# Editing a nanobody against a bacterial YdhG-like protein

Target, a YdhG-like domain-containing protein: MNPSQDKIESIDAYISQFPLDIQLILKKLRKVIKEAAPESSEKISYQMPTFVLNGNLVHFAAQKKHIGFYPTPSAIIAFEEALKDYKTSKGAIQFPFDKPIPYELVREIVLFRVAENKLK

Starting nanobody: QVKLEESGGGSVQTGGSLRLTCAASGRITRRSVVGWFRQAPGKEREFVSGITTGGTSTGYADSVKGRFTISRDNAKNTVDLQMNSLKPEDTAIYYCAALVVVIDSGTATIVEYWGQGTQVTVSS

In silico complex, binder last:
């Protein structure tokens, strides 16, 4: 049996599948990540937008009511005080759509991940 | 401002061990990464090992995996590099570096701090 040909293979294609208000959020999130990591490249991994800089850097995905942001467990530990009001798991953070997305916190986390990947 | 000072360098025969210590003065936050780099004469500076100060994430260059171990002591504000099974090709000046995410007026950036270096010499 052949796999589905409906695979999403670029971040542009990933974003285009959502309503326009969600697309604006995802485009700004992508822009913030790219600004913090201008040397990063983009791909789809785990069926999610993925940024790469000396290995996987961060991933994100739009869920029904939130952004899932995946910066690795080390980043969640490093930013635990700033993340105390968000739902987190070992390697994931939920940013609800019904509240402002904390783009500057995302920038800080990405910069940390850039620093971490540069020392690997 | 963070200042970094390396210690523990010296001369040792092939197969020997040394322990380098990077002592930080000033504030190192959990939002920082500390690592070791080295530079041999006539070569570019290369990454050796790194560790997050807020977590347990570590990294090693392929050339030192299994021989070097990085560790941290948050109480002493130090990062150590235990170097075992040393080879002549490990001869270099070893530098401690810290990459710190800093927030200034709501804007985040990375600031790099570097130590002065400590010489490691491994004789045949």

The site spans helical residues within target S74–A82 and E104–K118, plus loop residues L119 and K120. Numbering is sequential along each chain, with no antibody scheme, and every edit is in the binder. All structures and outcomes are computed, and none has been confirmed by experiment.

## 1. I103Y

Binder I103, in CDR3, rests against target E108. How would I103Y change the interaction?

Prediction: It likely wouldn't change it, so the start remains the working design. Tyrosine only grazes target E104, while binder T107 and A108 gain hydrogen bonds to target R107 and E104. These changes may cancel out.

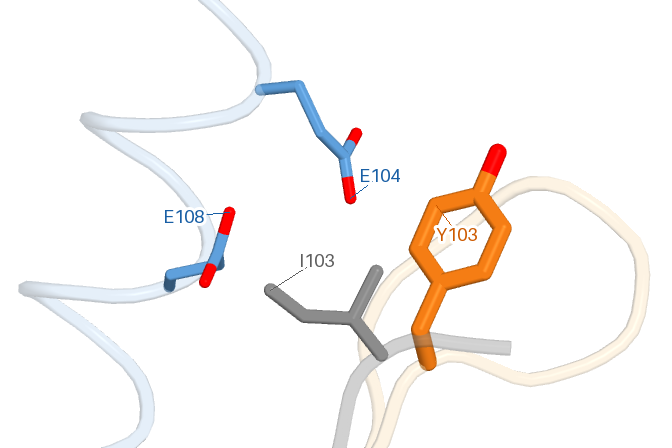
I103Y near target E104 and E108, with the old side chain gray, the new one orange and target residues blue. Dashes in these pictures mark polar contacts in a single prediction; the text counts only contacts that most of the models share.

## 2. R31G, T52M, I110L

Binder R31 (CDR1) touches target F79 and forms salt bridges with E81 and E108. Binder T52 (CDR2) meets target F112 and E116, and binder I110 (CDR3) meets target L111 and V114. Keep, cut or indifferent on R31G, T52M and I110L?

Prediction: Cut; binding worsens sharply. The mutant has no reliable placement on the target. Losing arginine's charge may contribute, but no edit is isolated.

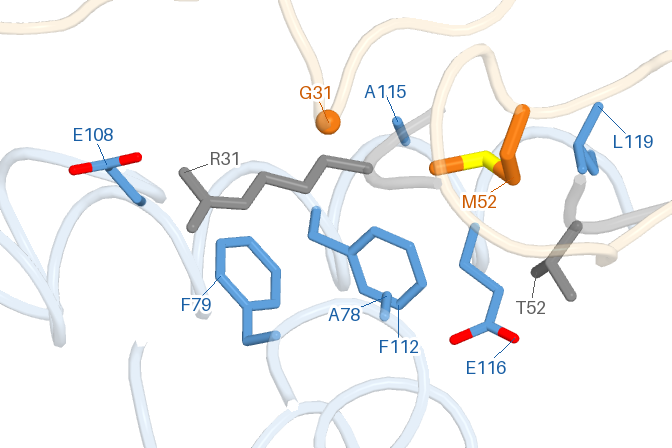
R31G and T52M near target F79, E108, F112 and E116.

## 3. I110L

Binder I110 lies against target L111 and V114. Would I regret ordering I110L alone?

Prediction: No, binding improves, and this becomes the working design. Leucine keeps both contacts and adds target A115, although binder S57 loses its hydrogen bond to target E116. Branching farther from the backbone probably suits this hydrophobic patch.

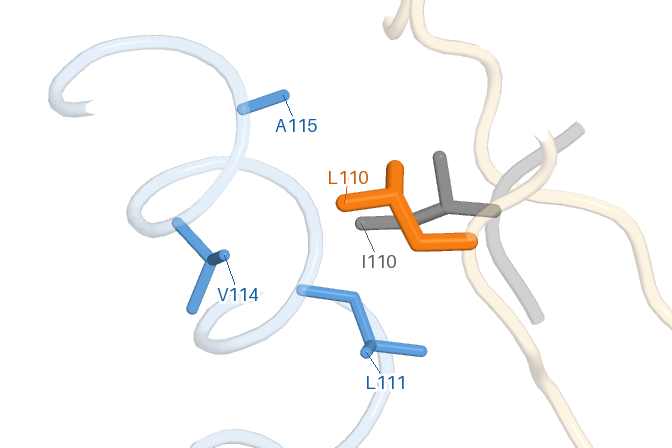
I110L beside target L111, V114 and A115.

## 4. R30L, G50M, T52M

Binder R30 (CDR1) touches target I77, hydrogen-bonds to its backbone and pairs with E80. In CDR2, G50 grazes target L119 and T52 meets target E116. Do R30L, G50M and T52M sacrifice binding strength?

Prediction: Yes, heavily, and no dependable complex emerges. Both mutants carrying T52M behave this way, suggesting crowding there, though other edits always accompany it.

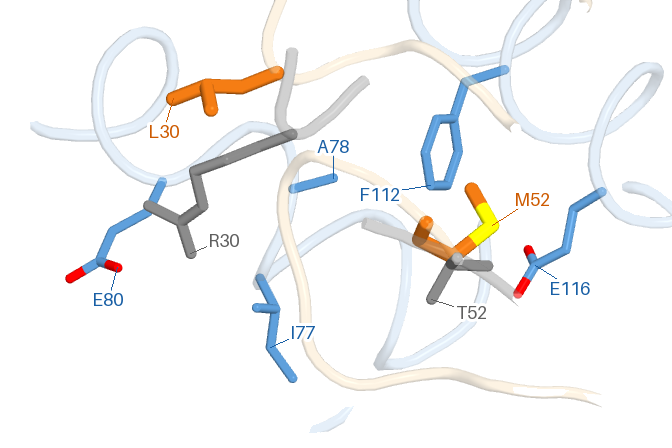
R30L and T52M near target I77, E80, F112 and E116.

## 5. R30W, G54M, S57Y

Binder R30 holds target I77 and E80, while G54 and S57 in CDR2 have no consistent partner. Would R30W, G54M and S57Y be a gain or a loss?

Prediction: A large loss. Tryptophan lies on target A78 and F79 without arginine's polar bonds. Methionine and tyrosine merely brush target I77 and E116. Lost bonds or added bulk could be responsible.

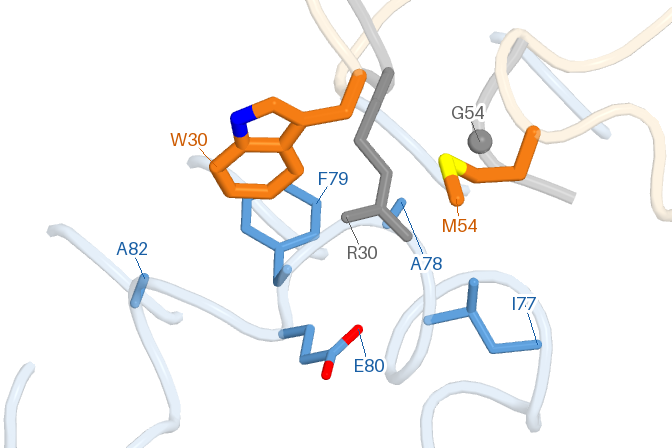
R30W and G54M near target I77, A78, F79 and E80.

## 6. R31K, G50Y, G106D

Binder R31 contacts target F79 and E108. Binder G50 and G106 (CDR3) skim target L119 and E104, respectively. How would R31K, G50Y and G106D change the interaction?

Prediction: They would weaken it. Lysine keeps both contacts and tyrosine settles against target L119 and K120, so contacts alone don't explain the decline. Aspartate near target E104 may introduce repulsion.

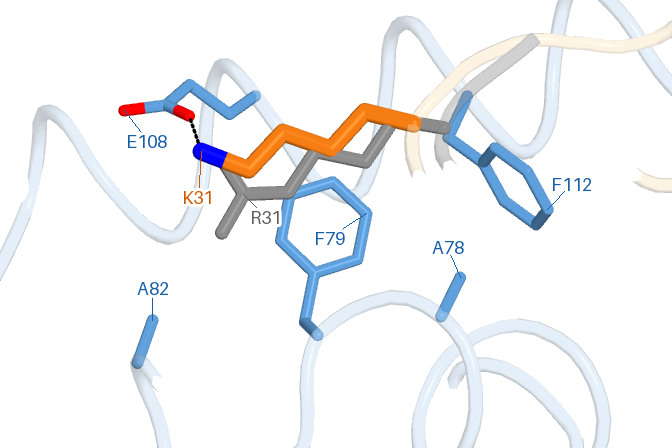
R31K near target F79, E108 and F112.

## 7. R31A

Binder R31 leans on target F79 and pairs with E108. Keep, cut or indifferent on R31A?

Prediction: Cut; binding worsens. Alanine still touches target F79 but cannot form the salt bridge, and binder L99 and L110 lose target K118 and V114. This single edit suggests that arginine's reach and charge help seat the nanobody.

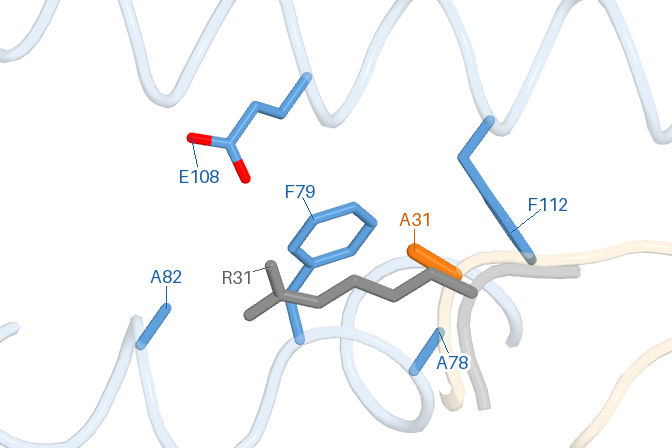
R31A near target F79, E108 and F112.

## 8. V34M, G54A, T56I

Binder V34 (CDR1) grazes target L119, while G54 and T56 (CDR2) make no lasting contact. Would I regret ordering V34M, G54A and T56I?

Prediction: No, binding improves, and all three enter the working design. Methionine still grazes target L119, alanine brushes I77 and isoleucine finds no regular partner. Binder S57 regains its hydrogen bond to target E116. The benefit may come from loop shape, and no single edit can claim it.

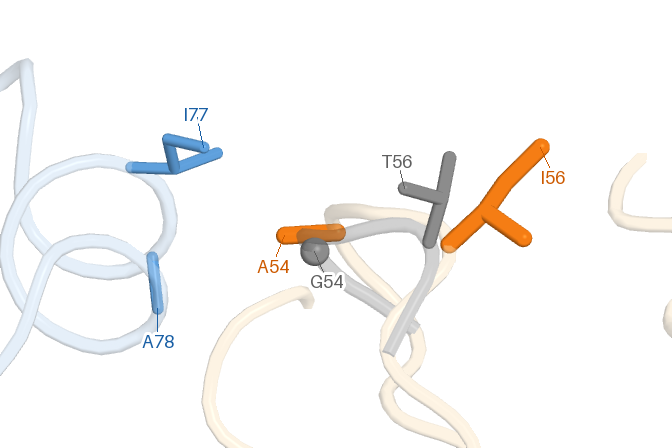
T56I and G54A near target I77 and A78.

## 9. R31K, G106L, E112D

Binder R31 touches target F79 and pairs with E81 and E108. In CDR3, G106 skims target E104 and E112 skims target K118. Do R31K, G106L and E112D sacrifice binding strength?

Prediction: Yes, strength drops. Lysine retains target F79 and E108 but misses E81, and neither CDR3 replacement holds a contact. Lysine may be an incomplete substitute for arginine, though it is never tried alone.

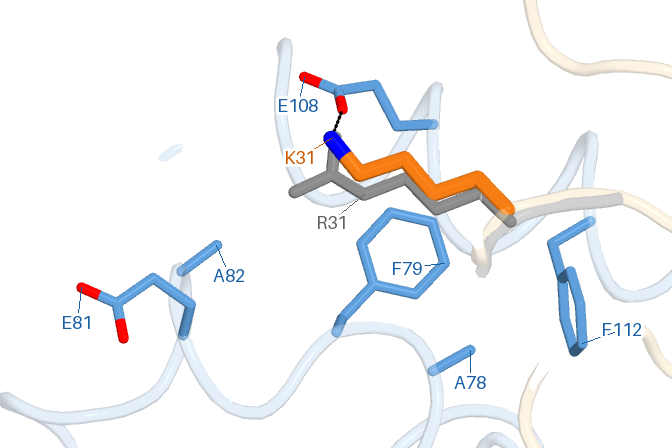
R31K near target F79, E81 and E108.

## 10. G35Q

Binder G35, in CDR1, lightly touches target L119. Would G35Q be a gain or a loss?

Prediction: Neither, and the working design stays. Glutamine brushes target K118 and L119, and binder S57 settles against target E116. Binder V33 loses target F112 and E116, and binder R30 loses target E80, perhaps offsetting any benefit.

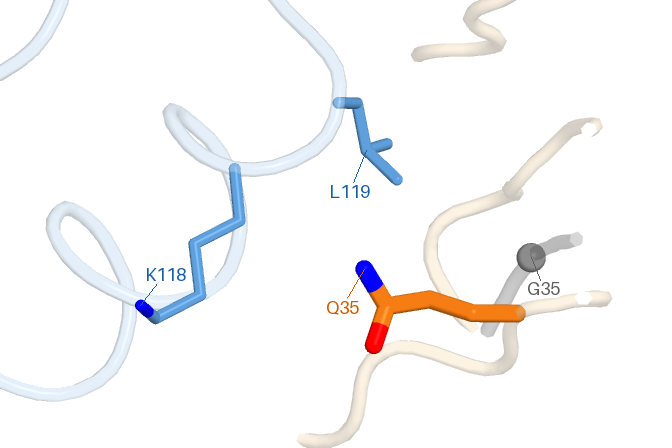
G35Q beside target K118 and L119.

## 11. S57I

Binder S57 hydrogen-bonds to target E116. How would S57I change the interaction?

Prediction: It would strengthen it, giving a new working design. Isoleucine has no steady partner, but neighboring T58 now lies against target E116 and hydrogen-bonds to the L119 backbone. A repositioned CDR2 may outweigh the lost serine bond and binder R30's lost bonds to target I77 and E80.

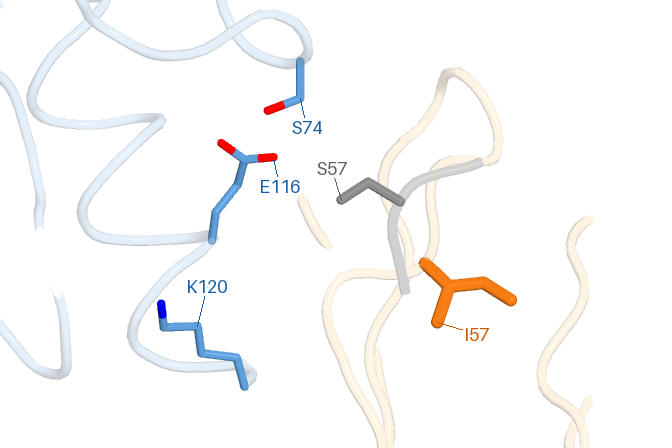
S57I near target S74, E116 and K120.

## 12. R31E, G59T, I103V

Binder R31 contacts target F79 and E108. Binder G59 (CDR2) skims target L119 and K120, and binder I103 skims target E108. Keep, cut or indifferent on R31E, G59T and I103V?

Prediction: Cut; binding falls steeply. Glutamate keeps target F79 but loses the salt bridge, and probably repels target E108. Valine touches target E108. The new threonine bonds to the target L119 backbone, while binder T58 loses both its contacts. The edits' shares can't be separated.

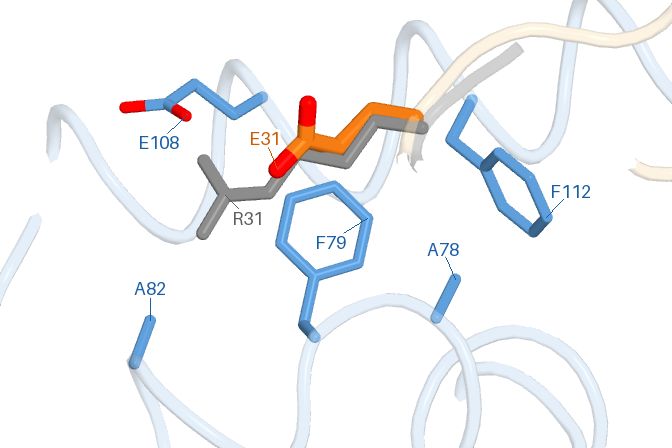
R31E near target F79, E108 and F112.

## 13. A108K

Binder A108, in CDR3, rests on target E108, and its backbone hydrogen-bonds to target E104. Would I regret ordering A108K?

Prediction: Probably; binding gets much worse. Lysine forms a salt bridge with target E108, but the backbone bond disappears and binder V101 loses target E108 and F112. The long side chain likely disturbs the close fit of CDR3, despite its complementary charge.

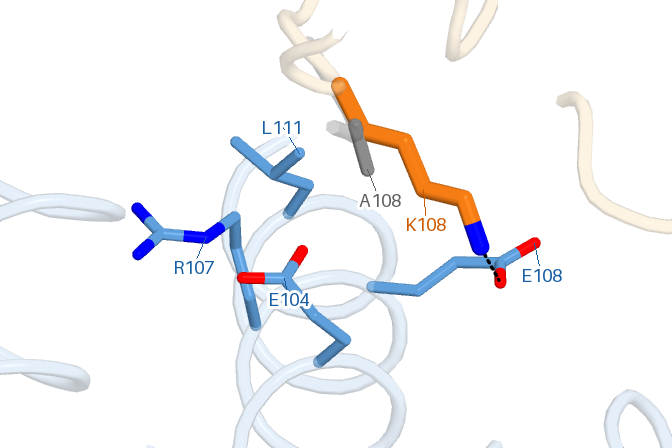
A108K near target E104, R107, E108 and L111.

## 14. G59D

Binder G59 sits lightly against target L119 and K120. Does G59D sacrifice binding strength?

Prediction: Yes, strength is sacrificed. Aspartate only brushes target K120, forming no salt bridge. Binder T58 loses target E116 and L119, as in the mutant containing G59T, so a side chain here may displace its neighbor.

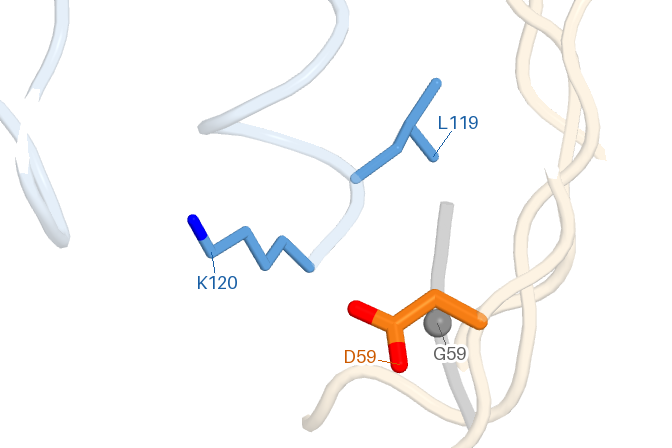
G59D beside target L119 and K120.

## 15. L99R

Binder L99, in CDR3, nestles against target A115, K118 and L119. Would L99R be a gain or a loss?

Prediction: A large loss. Arginine keeps target A115 and K118 but loses L119. Binder F37 also loses target L119, and binder V33 loses target F112. A positive charge probably fits poorly in this hydrophobic cluster beside a lysine.

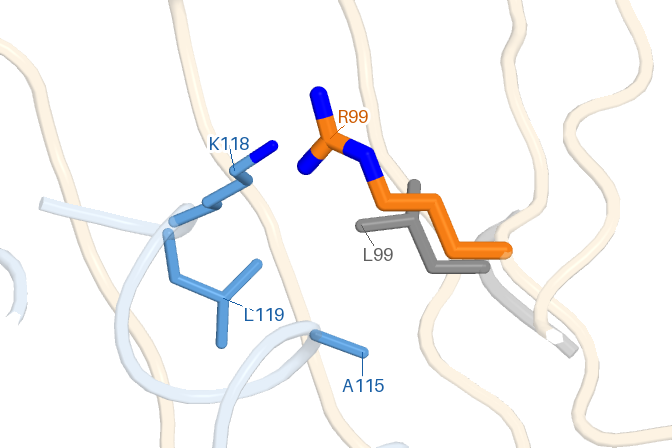
L99R beside target A115, K118 and L119.

## What this target wants

The best design is mutant 11, carrying V34M, G54A, T56I, S57I and I110L. It has a confidently modelled interface and is predicted to bind far better than the start.

Final sequence: QVKLEESGGGSVQTGGSLRLTCAASGRITRRSVMGWFRQAPGKEREFVSGITTAGIITGYADSVKGRFTISRDNAKNTVDLQMNSLKPEDTAIYYCAALVVVIDSGTATLVEYWGQGTQVTVSS

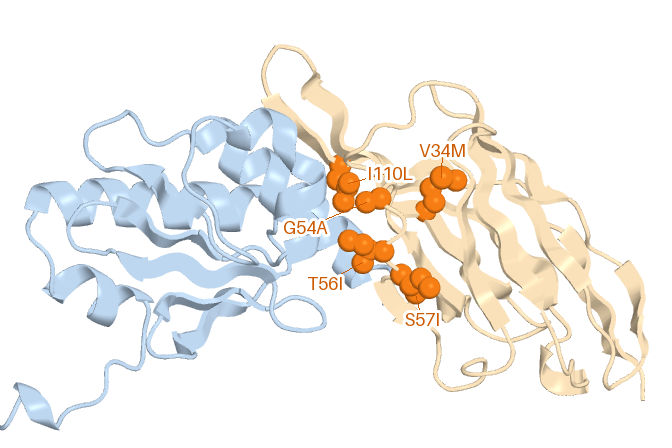
The final complex, with the target pale blue, the binder pale orange and side chains that differ from the start as orange spheres.

The predictions favor hydrophobic side chains along target L111, F112, V114, A115 and L119, supplied by binder V33, L99, V101 and L110, with framework F37 and F47 covering target L119. They favor arginine at binder 31, lying on target F79 and pairing with E108, and a small residue at binder 108, whose backbone bonds to target E104.

In CDR2, they favor T52 against target F112 and E116, and isoleucine at 57 with glycine at 59. That pairing appears to let binder T58 reach target E116 and the L119 backbone. At the edges, binder I56 touches target S74 and binder E112 pairs with target K118.

The predictions argue against replacing binder R31, putting arginine at 99, lysine at 108 or aspartate at 59, and, less certainly, methionine at 52. A new salt bridge seems a poor trade when it disrupts the surrounding fit.